Engineer: The target is an MmcQ/YjbR family DNA-binding protein from Acidobacteriota.

Target sequence: MTFRGRSNQGEEHVQRVRRICMGMPECEEKLSHGEPTWFLRKRVFVMFANNHHNDGHVAVWLPAPLGVQGSLIEASPETFFRPPYVGTKGWVGIELDRVGDEELKSYIFEAWKLIKPKRLEFRSCPRPARASG

Starting nanobody, numbered sequentially: QVQLQESGGGLVQAGGSLRLSCAASAADFEDLNMGWYRQAPGKERAAAAAASSDGSTYAADSVKGRFTISRDNAKNTVYLQMNSLKPEDTAVYYCAALDLGRPDDDYWGQGTQVTVSS

Predicted complex (target, then binder):
């Protein structure tokens, strides 16, 4: 077991998020604005945010239906927050230290579903998911 | 490449109704989240109602029960039915197309004025 200090928590969270995202069909990982970002085709469904804008958060930002951001923050403000930049568009930030893997997987799956093009299902069969790295 | 054209704004007495329309030119309209935002004098622009691509809808607490958003994907059009209007609903109303999966790409109409007199 490799020892992990505070400076390594970001990398542990990246691997955790990566494992979940790469289980989604057709997921691709790329860097965007210096952070790991997960795409379905050219659409983003998860952004990693490690102290982005010097805000002290180790988090993911992900899309949500409008209104859901506010409801989540009201219910659990220590876990959910309005991220900078995309928060005005209804995206929600999730503190990774405050969420378990099953709950996180659920939010990531819903984000993936939300941005999935409707027409994709009519034009081709869904591709099998690749094994997580 | 989304272009949006609002119509239906105007002057109305308190308690009255208006219906706003927003016609969109977009190849992937069904994948877009459409919304109505409003900006009252001296205030920041805020979401009033939204219709997500998955068919779910949202309305801000201040308009819940009075405003109803609907969309017609076959006509690339979104509507805002505004009932029981109050003077505080006075604002410029903007149609927006937000592709949540492309957060750098957002599209806005020119805005339509709604004025509610007491």
């Amino acid at each position: 077991m490799t020892f992990r200090g505070r400076s390594n928590q970001g990398e542990e969270h990246v691997q955790r998020v990566r494992r979940i995202c790469m289980g989604m069909p057709e997921c691709e990982e790329k860097l965007s604005h210096g952070e790991p970002t997960w795409f379905l085709r050219k659409r983003v469904f998860v952004m990693f945010a490690n102290n982005h804008h010097n805000d002290g958060h180790v988090a993911v930002w992900l899309p949500a239906p409008l209104g859901v951001q506010g409801s989540l923050i009201e219910a659990s403000p220590e876990t959910f927050f309005r991220p900078p930049y995309v928060g005005t568009k209804g995206w929600v930030g999730i503190e990774l230290d405050r969420v378990g893997d099953e709950e996180l997987k659920s939010y990531i799956f819903e984000a993936w579903k939300l941005i999935k093009p409707k027409r994709l299902e009519f034009r081709s069969c869904p591709r099998p998911a690749r094994a997580s790295g | 490449q989304v272009q949006l054209q609002e119509s239906g704004g105007g002057l109305v007495q308190a308690g009255g109704s208006l219906r706003l329309s927003c016609a969109a030119s977009a190849a992937d309209f069904e994948d877009l989240n459409m919304g109505w935002y409003r900006q009252a004098p001296g205030k920041e622009r805020a979401a009033a109602a939204a219709a997500s691509s998955d068919g779910s809808t949202y309305a801000a607490d201040s308009v819940k029960g009075r405003f109803t958003i609907s969309r017609d994907n076959a006509k690339n059009t979104v509507y805002l039915q505004m009932n029981s209007l109050k003077p505080e609903d006075t604002a410029v109303y903007y149609c927006a197309a937000l592709d949540l999966g492309r957060p750098d790409d957002d599209y806005w109409g020119q805005g339509t004025q709604v004025t509610v007199s007491s």

Analyst: All structures and binding changes here are a computational model's predictions, not measurements.

Engineer: The first trial is G101Y, in CDR3. The glycine makes a backbone-to-backbone hydrogen bond with target V44. What does tyrosine do?

Analyst: It ranks lower than the start, and the model cannot place the binder reliably. Such a close backbone approach probably leaves little room for a ring.

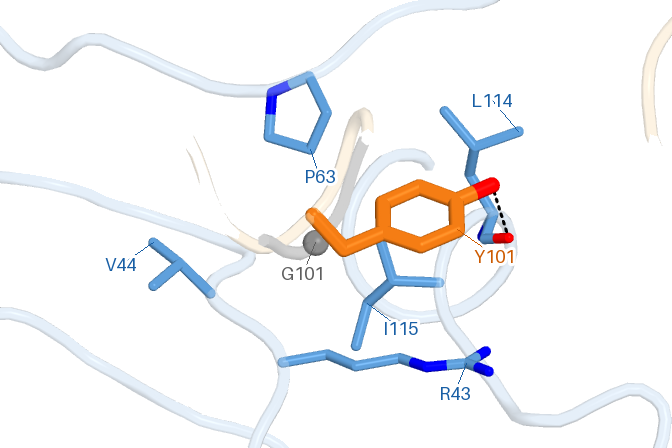
G101Y near target R43, V44 and L114, with the old side chain gray, the new one orange and target residues blue. Each close-up shows one of several predicted models, with close polar atoms joined by dashes; the discussion ignores those that don't recur across predictions.

Engineer: What about S53R in CDR2, where serine's backbone hydrogen-bonds to target K118?

Analyst: That is expected to enhance affinity, and becomes the best design so far. Arginine keeps the bond, lies against target I115 and hydrogen-bonds to the backbone of target L114 and K116. Its length probably lets it reach carbonyls exposed at the end of that helix.

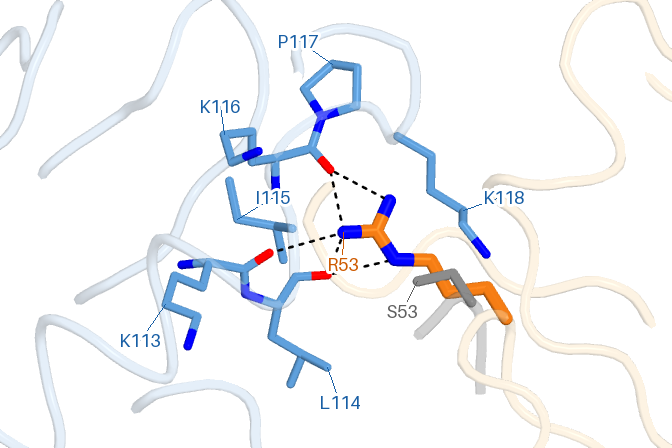
S53R beside target L114, I115, K116 and K118.

Engineer: Keeping R53, take P103Y. This CDR3 proline rests on target V86 and W91, and its backbone bonds to target K89.

Analyst: The variant is inferior by the score. Tyrosine hydrogen-bonds to target S32 and touches H33, V44, M47 and V86, but gives up the W91 and K89 contacts. A wider reach apparently cannot replace proline's fit.

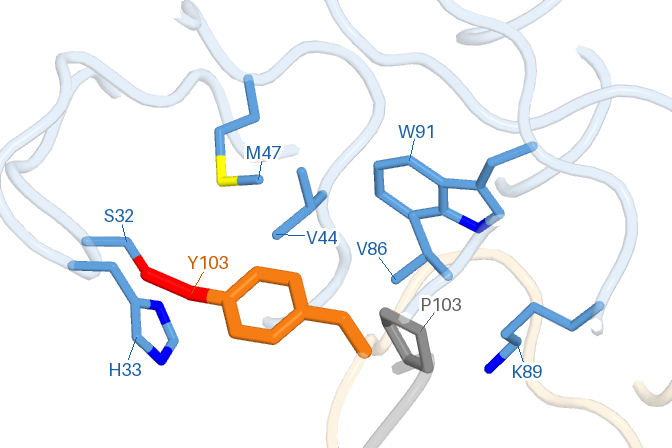
P103Y among target S32, H33, V86 and W91.

Engineer: And G101D, at the glycine that pairs with the backbone of target V44?

Analyst: It is expected to be a far weaker binder, with no dependable pose. Target R43 is nearby, but crowding seems to outweigh any charge attraction.

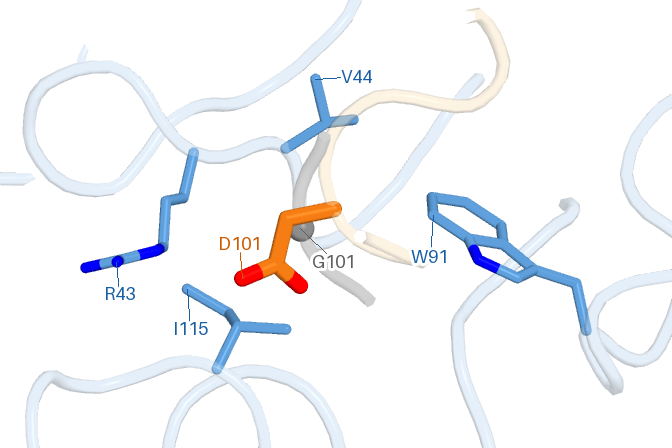
G101D overlaid on the earlier design's pose, near target R43 and V44.

Engineer: How does D99N+P103T fare in CDR3? D99 forms a salt bridge with target R43, while P103 contacts target V86, W91 and K89.

Analyst: The calculation strongly disfavors it and settles on no clear complex. Asparagine removes a charge and threonine removes a rigid ring, but their effects cannot be separated here.

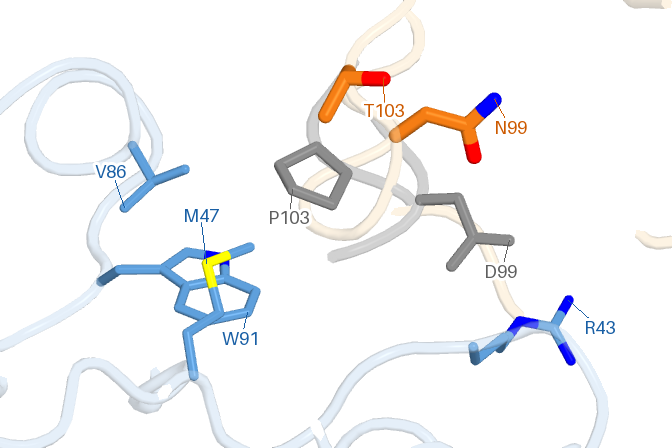
D99N+P103T overlaid on the earlier design's pose, near target R43, V86 and W91.

Engineer: Further along CDR3, D106 has a salt bridge with target K89. What happens with D106H?

Analyst: It ranks higher, so H106 joins R53 in the best design so far. Histidine sits against target K89 without the salt bridge. The contacts do not explain the gain, though they suggest that charge pair is dispensable.

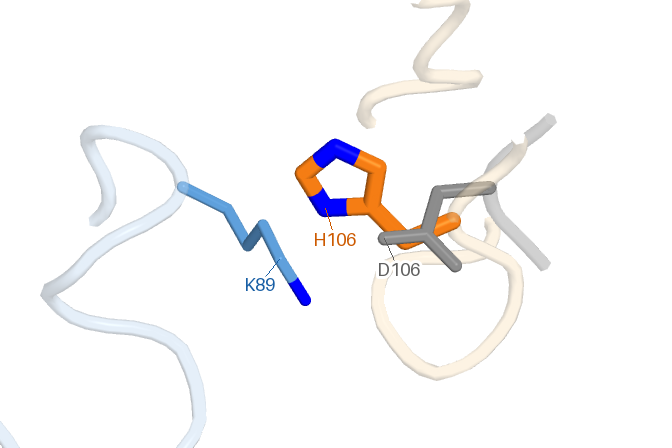
D106H next to target K89.

Engineer: Now R53G. The arginine bonds to the backbone of target L114 and K116, and contacts I115 and K118.

Analyst: Predicted affinity falls. Glycine holds no lasting contact with the target, and the salt bridge from binder D28 to target R43 also disappears. This supports the idea that arginine's side chain anchors CDR2.

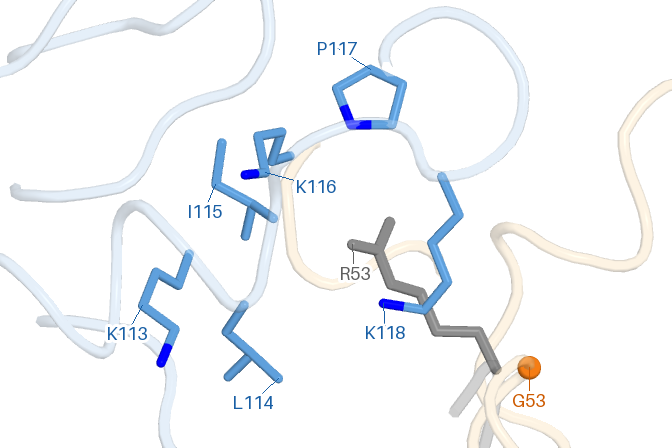
R53G alongside target L114, I115, K116 and K118.

Engineer: In CDR1, D31 makes a salt bridge with target R43, touches P117 and bonds to the backbone of K118. What of D31W?

Analyst: It is disfavored by the calculation. Tryptophan lies against target R43 and P117 and bonds to the backbone of I115, but the salt bridge and K118 bond are gone. Binder R53 loses its hold on target K118 too. This basic patch seems to suit a small acid better than a bulky ring.

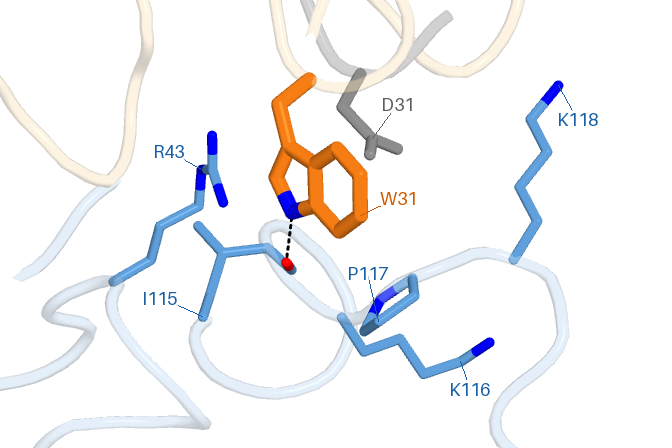
D31W near target R43, I115, P117 and K118.

Engineer: Consider L100V+P103D. CDR3's L100 touches target L114 and bonds through its backbone to W91. P103 now contacts target V44 as well as V86, W91 and K89.

Analyst: The pair ranks far lower, and its placement is uncertain. Valine shortens a hydrophobic side chain and aspartate brings charge to a nonpolar patch. Either could be responsible.

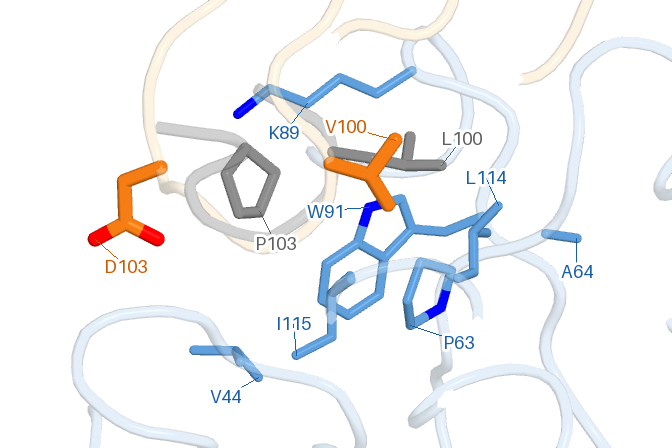
L100V+P103D near target V44, W91 and L114.

Engineer: What does P103M do to the proline's seat on target V44, V86 and W91?

Analyst: It is expected to reduce affinity greatly. Methionine loses target V44 but retains V86, W91 and the backbone bond to K89, so contacts hardly account for so large a drop. Proline may also matter because its ring restrains the loop.

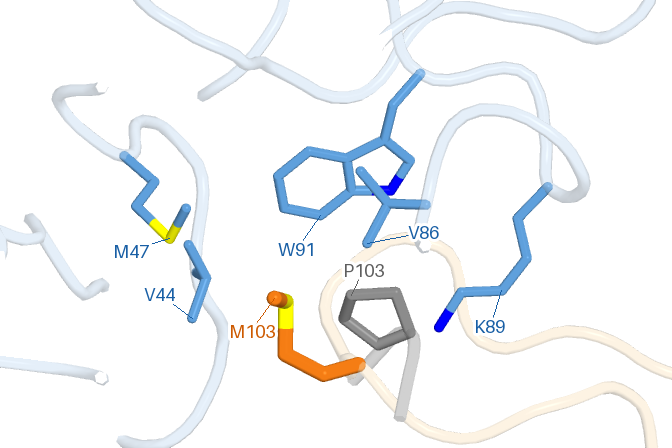
P103M among target V44, V86, K89 and W91.

Engineer: And R53Y, replacing the arginine that bonds to the backbone of target L114 and K116?

Analyst: That is far inferior by the score, with no trustworthy binding arrangement. A stiff tyrosine probably cannot reproduce arginine's flexible reach and spread of hydrogen-bond donors.

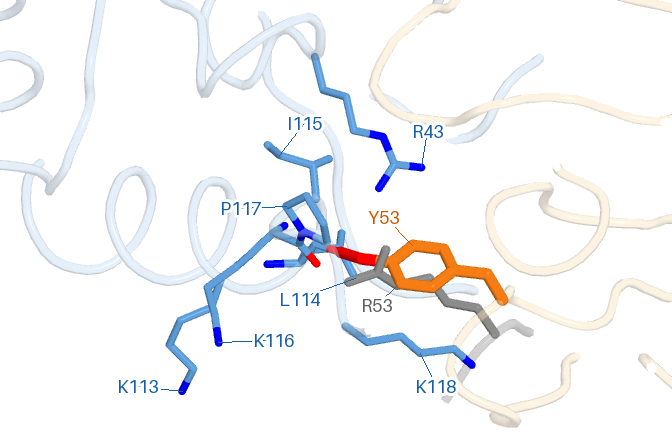
R53Y beside target L114, K116 and K118.

Engineer: How about R53W, at the same position against target residues L114 to K118?

Analyst: A much weaker binder is predicted, again without a well-defined complex. Both aromatics fare worse than glycine, which suggests that ill-fitting bulk costs more here than an empty space.

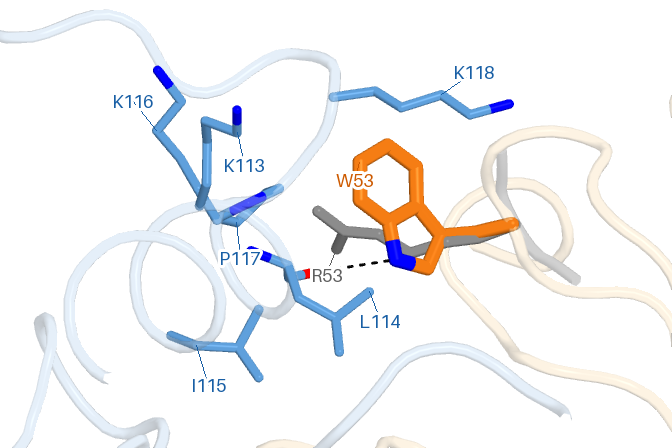
R53W beside target L114, I115, K116 and K118.

Engineer: P103A puts a small side chain where proline meets target V44, V86 and W91. How does it rank?

Analyst: Far lower, and the binder's position becomes unclear. Smaller and larger replacements both fall short, so proline's particular shape and backbone restraint are the likely advantage.

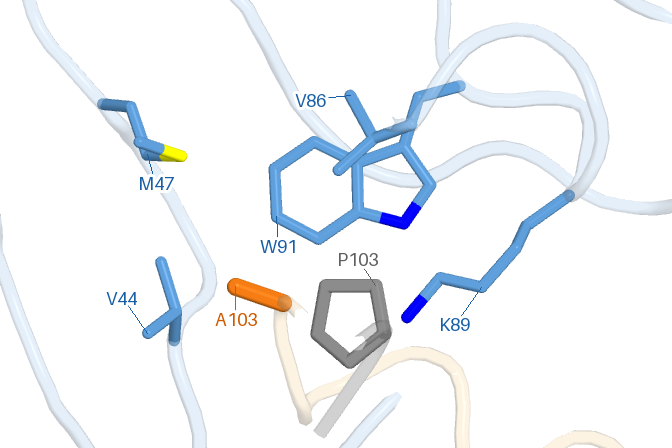
P103A near target V44, V86 and W91.

Engineer: G101D comes up again, now with H106 present. The glycine still pairs with the backbone of target V44.

Analyst: It is heavily disfavored by the calculation, and the pose is as unreliable as before. With either residue at binder position 106, there appears to be no room for aspartate.

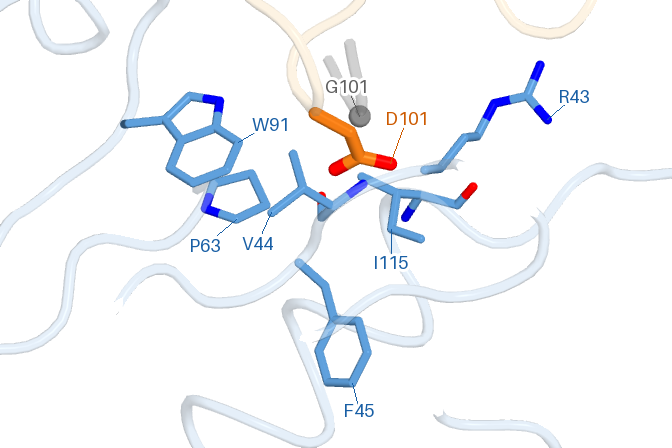
G101D overlaid on the earlier design's pose, near target R43, V44 and F45.

Engineer: What about L100I+R102Q? L100 contacts target L114 and W91, while R102 lies against target R43, positive charge beside positive charge.

Analyst: Together they are expected to reduce affinity. Isoleucine keeps the W91 backbone bond and touches target P63, W91 and L114. Glutamine meets target K42 and R43 without the repulsion, yet binder P103 loses target V44. The loop may sit less well, but neither mutation can be singled out.

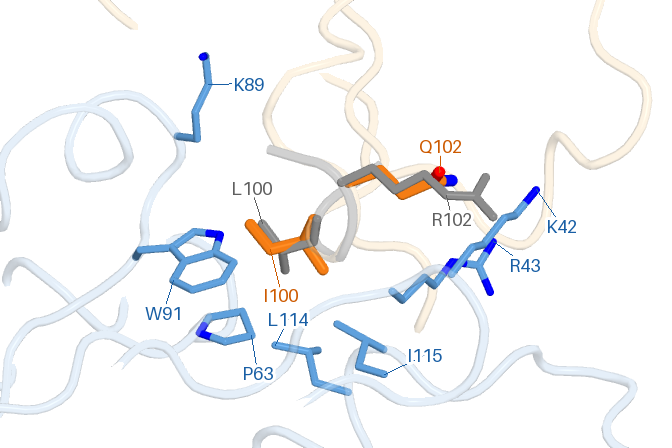
L100I+R102Q near target K42, R43, P63, W91 and L114.

Engineer: Take D28S+D54E. D28 in CDR1 forms a salt bridge with target R43, and D54 in CDR2 only grazes target K118.

Analyst: This pair is superior by the score, and both mutations enter the best design so far. S28 makes no persistent target contact, and E54 just brushes target L114 and K118. Elsewhere, binder A50 meets target L66, and R53 adds a bond to the backbone of target K113. CDR2 may be seated better, though the credit cannot be divided.

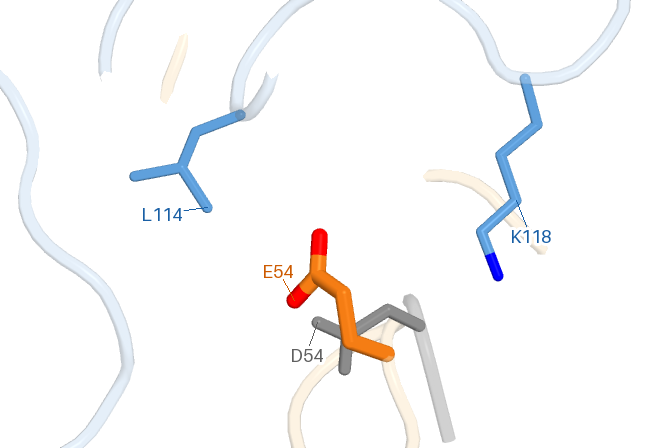
D54E, from D28S+D54E, near target L114 and K118.

Engineer: And T57R in CDR2, where threonine makes only glancing contact with target L66?

Analyst: It is expected to be a stronger binder and becomes the best design so far. Arginine also merely skims target L66, so the contacts offer no explanation.

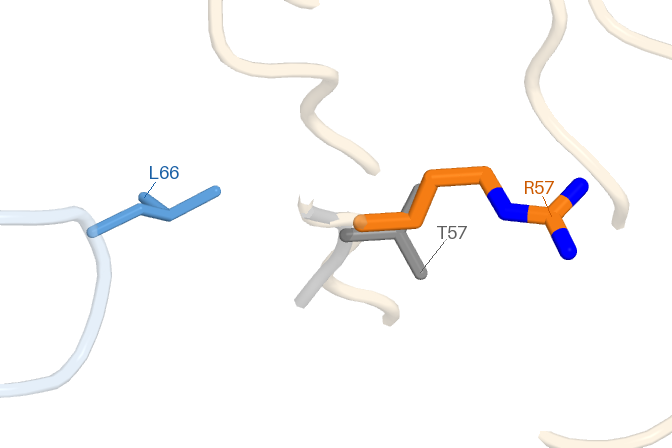
T57R next to target L66.

Engineer: Which design is best overall?

Analyst: The one carrying D28S+S53R+D54E+T57R+D106H. It ranks far higher than the start, and the model is confident in its interface.

Its sequence is: QVQLQESGGGLVQAGGSLRLSCAASAASFEDLNMGWYRQAPGKERAAAAAASREGSRYAADSVKGRFTISRDNAKNTVYLQMNSLKPEDTAVYYCAALDLGRPDDHYWGQGTQVTVSS

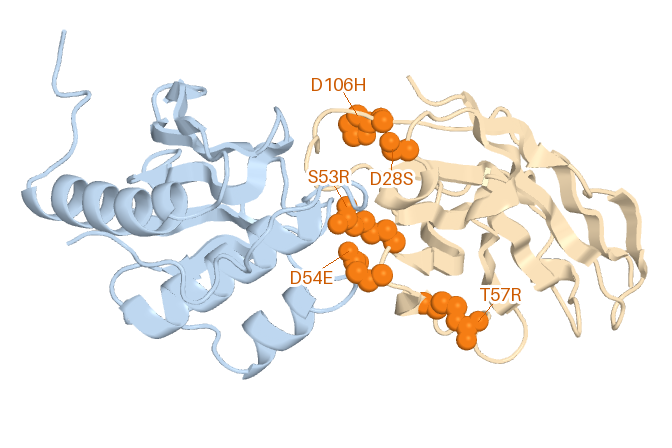
The final complex, with the target pale blue, the binder pale orange and side chains that differ from the start as orange spheres.

Engineer: So what does this target want from a binder?

Analyst: The predictions favor keeping the CDR3 core. Binder D99 pairs with target R43, L100 contacts target P63 and bonds to W91, and G101 meets the backbone of target V44. P103 fits against target V44, V86 and W91. Glycine at 101 and proline at 103 outrank every replacement tried, while the evidence for D99, L100 and R102 comes only from paired mutations.

In CDR2, they favor arginine at 53, whose long side chain donates hydrogen bonds to the backbone of target K113, L114 and K116. Binder A50, S52 and Y58 cover target L66. In CDR1, E30 pairs with target R119, and a small acid at 31 suits the region around target P117 and K118. H106, which hydrogen-bonds to target K89 in the final model, is also favored, as are R57 and the S28 and E54 pair, for less clear reasons.

The calculation argues against aromatics at binder positions 31 and 53, adding a side chain at 101, and replacing P103. Although this target surface is basic, not every salt bridge needs keeping: designs without those from binder D28 and D106 rank higher.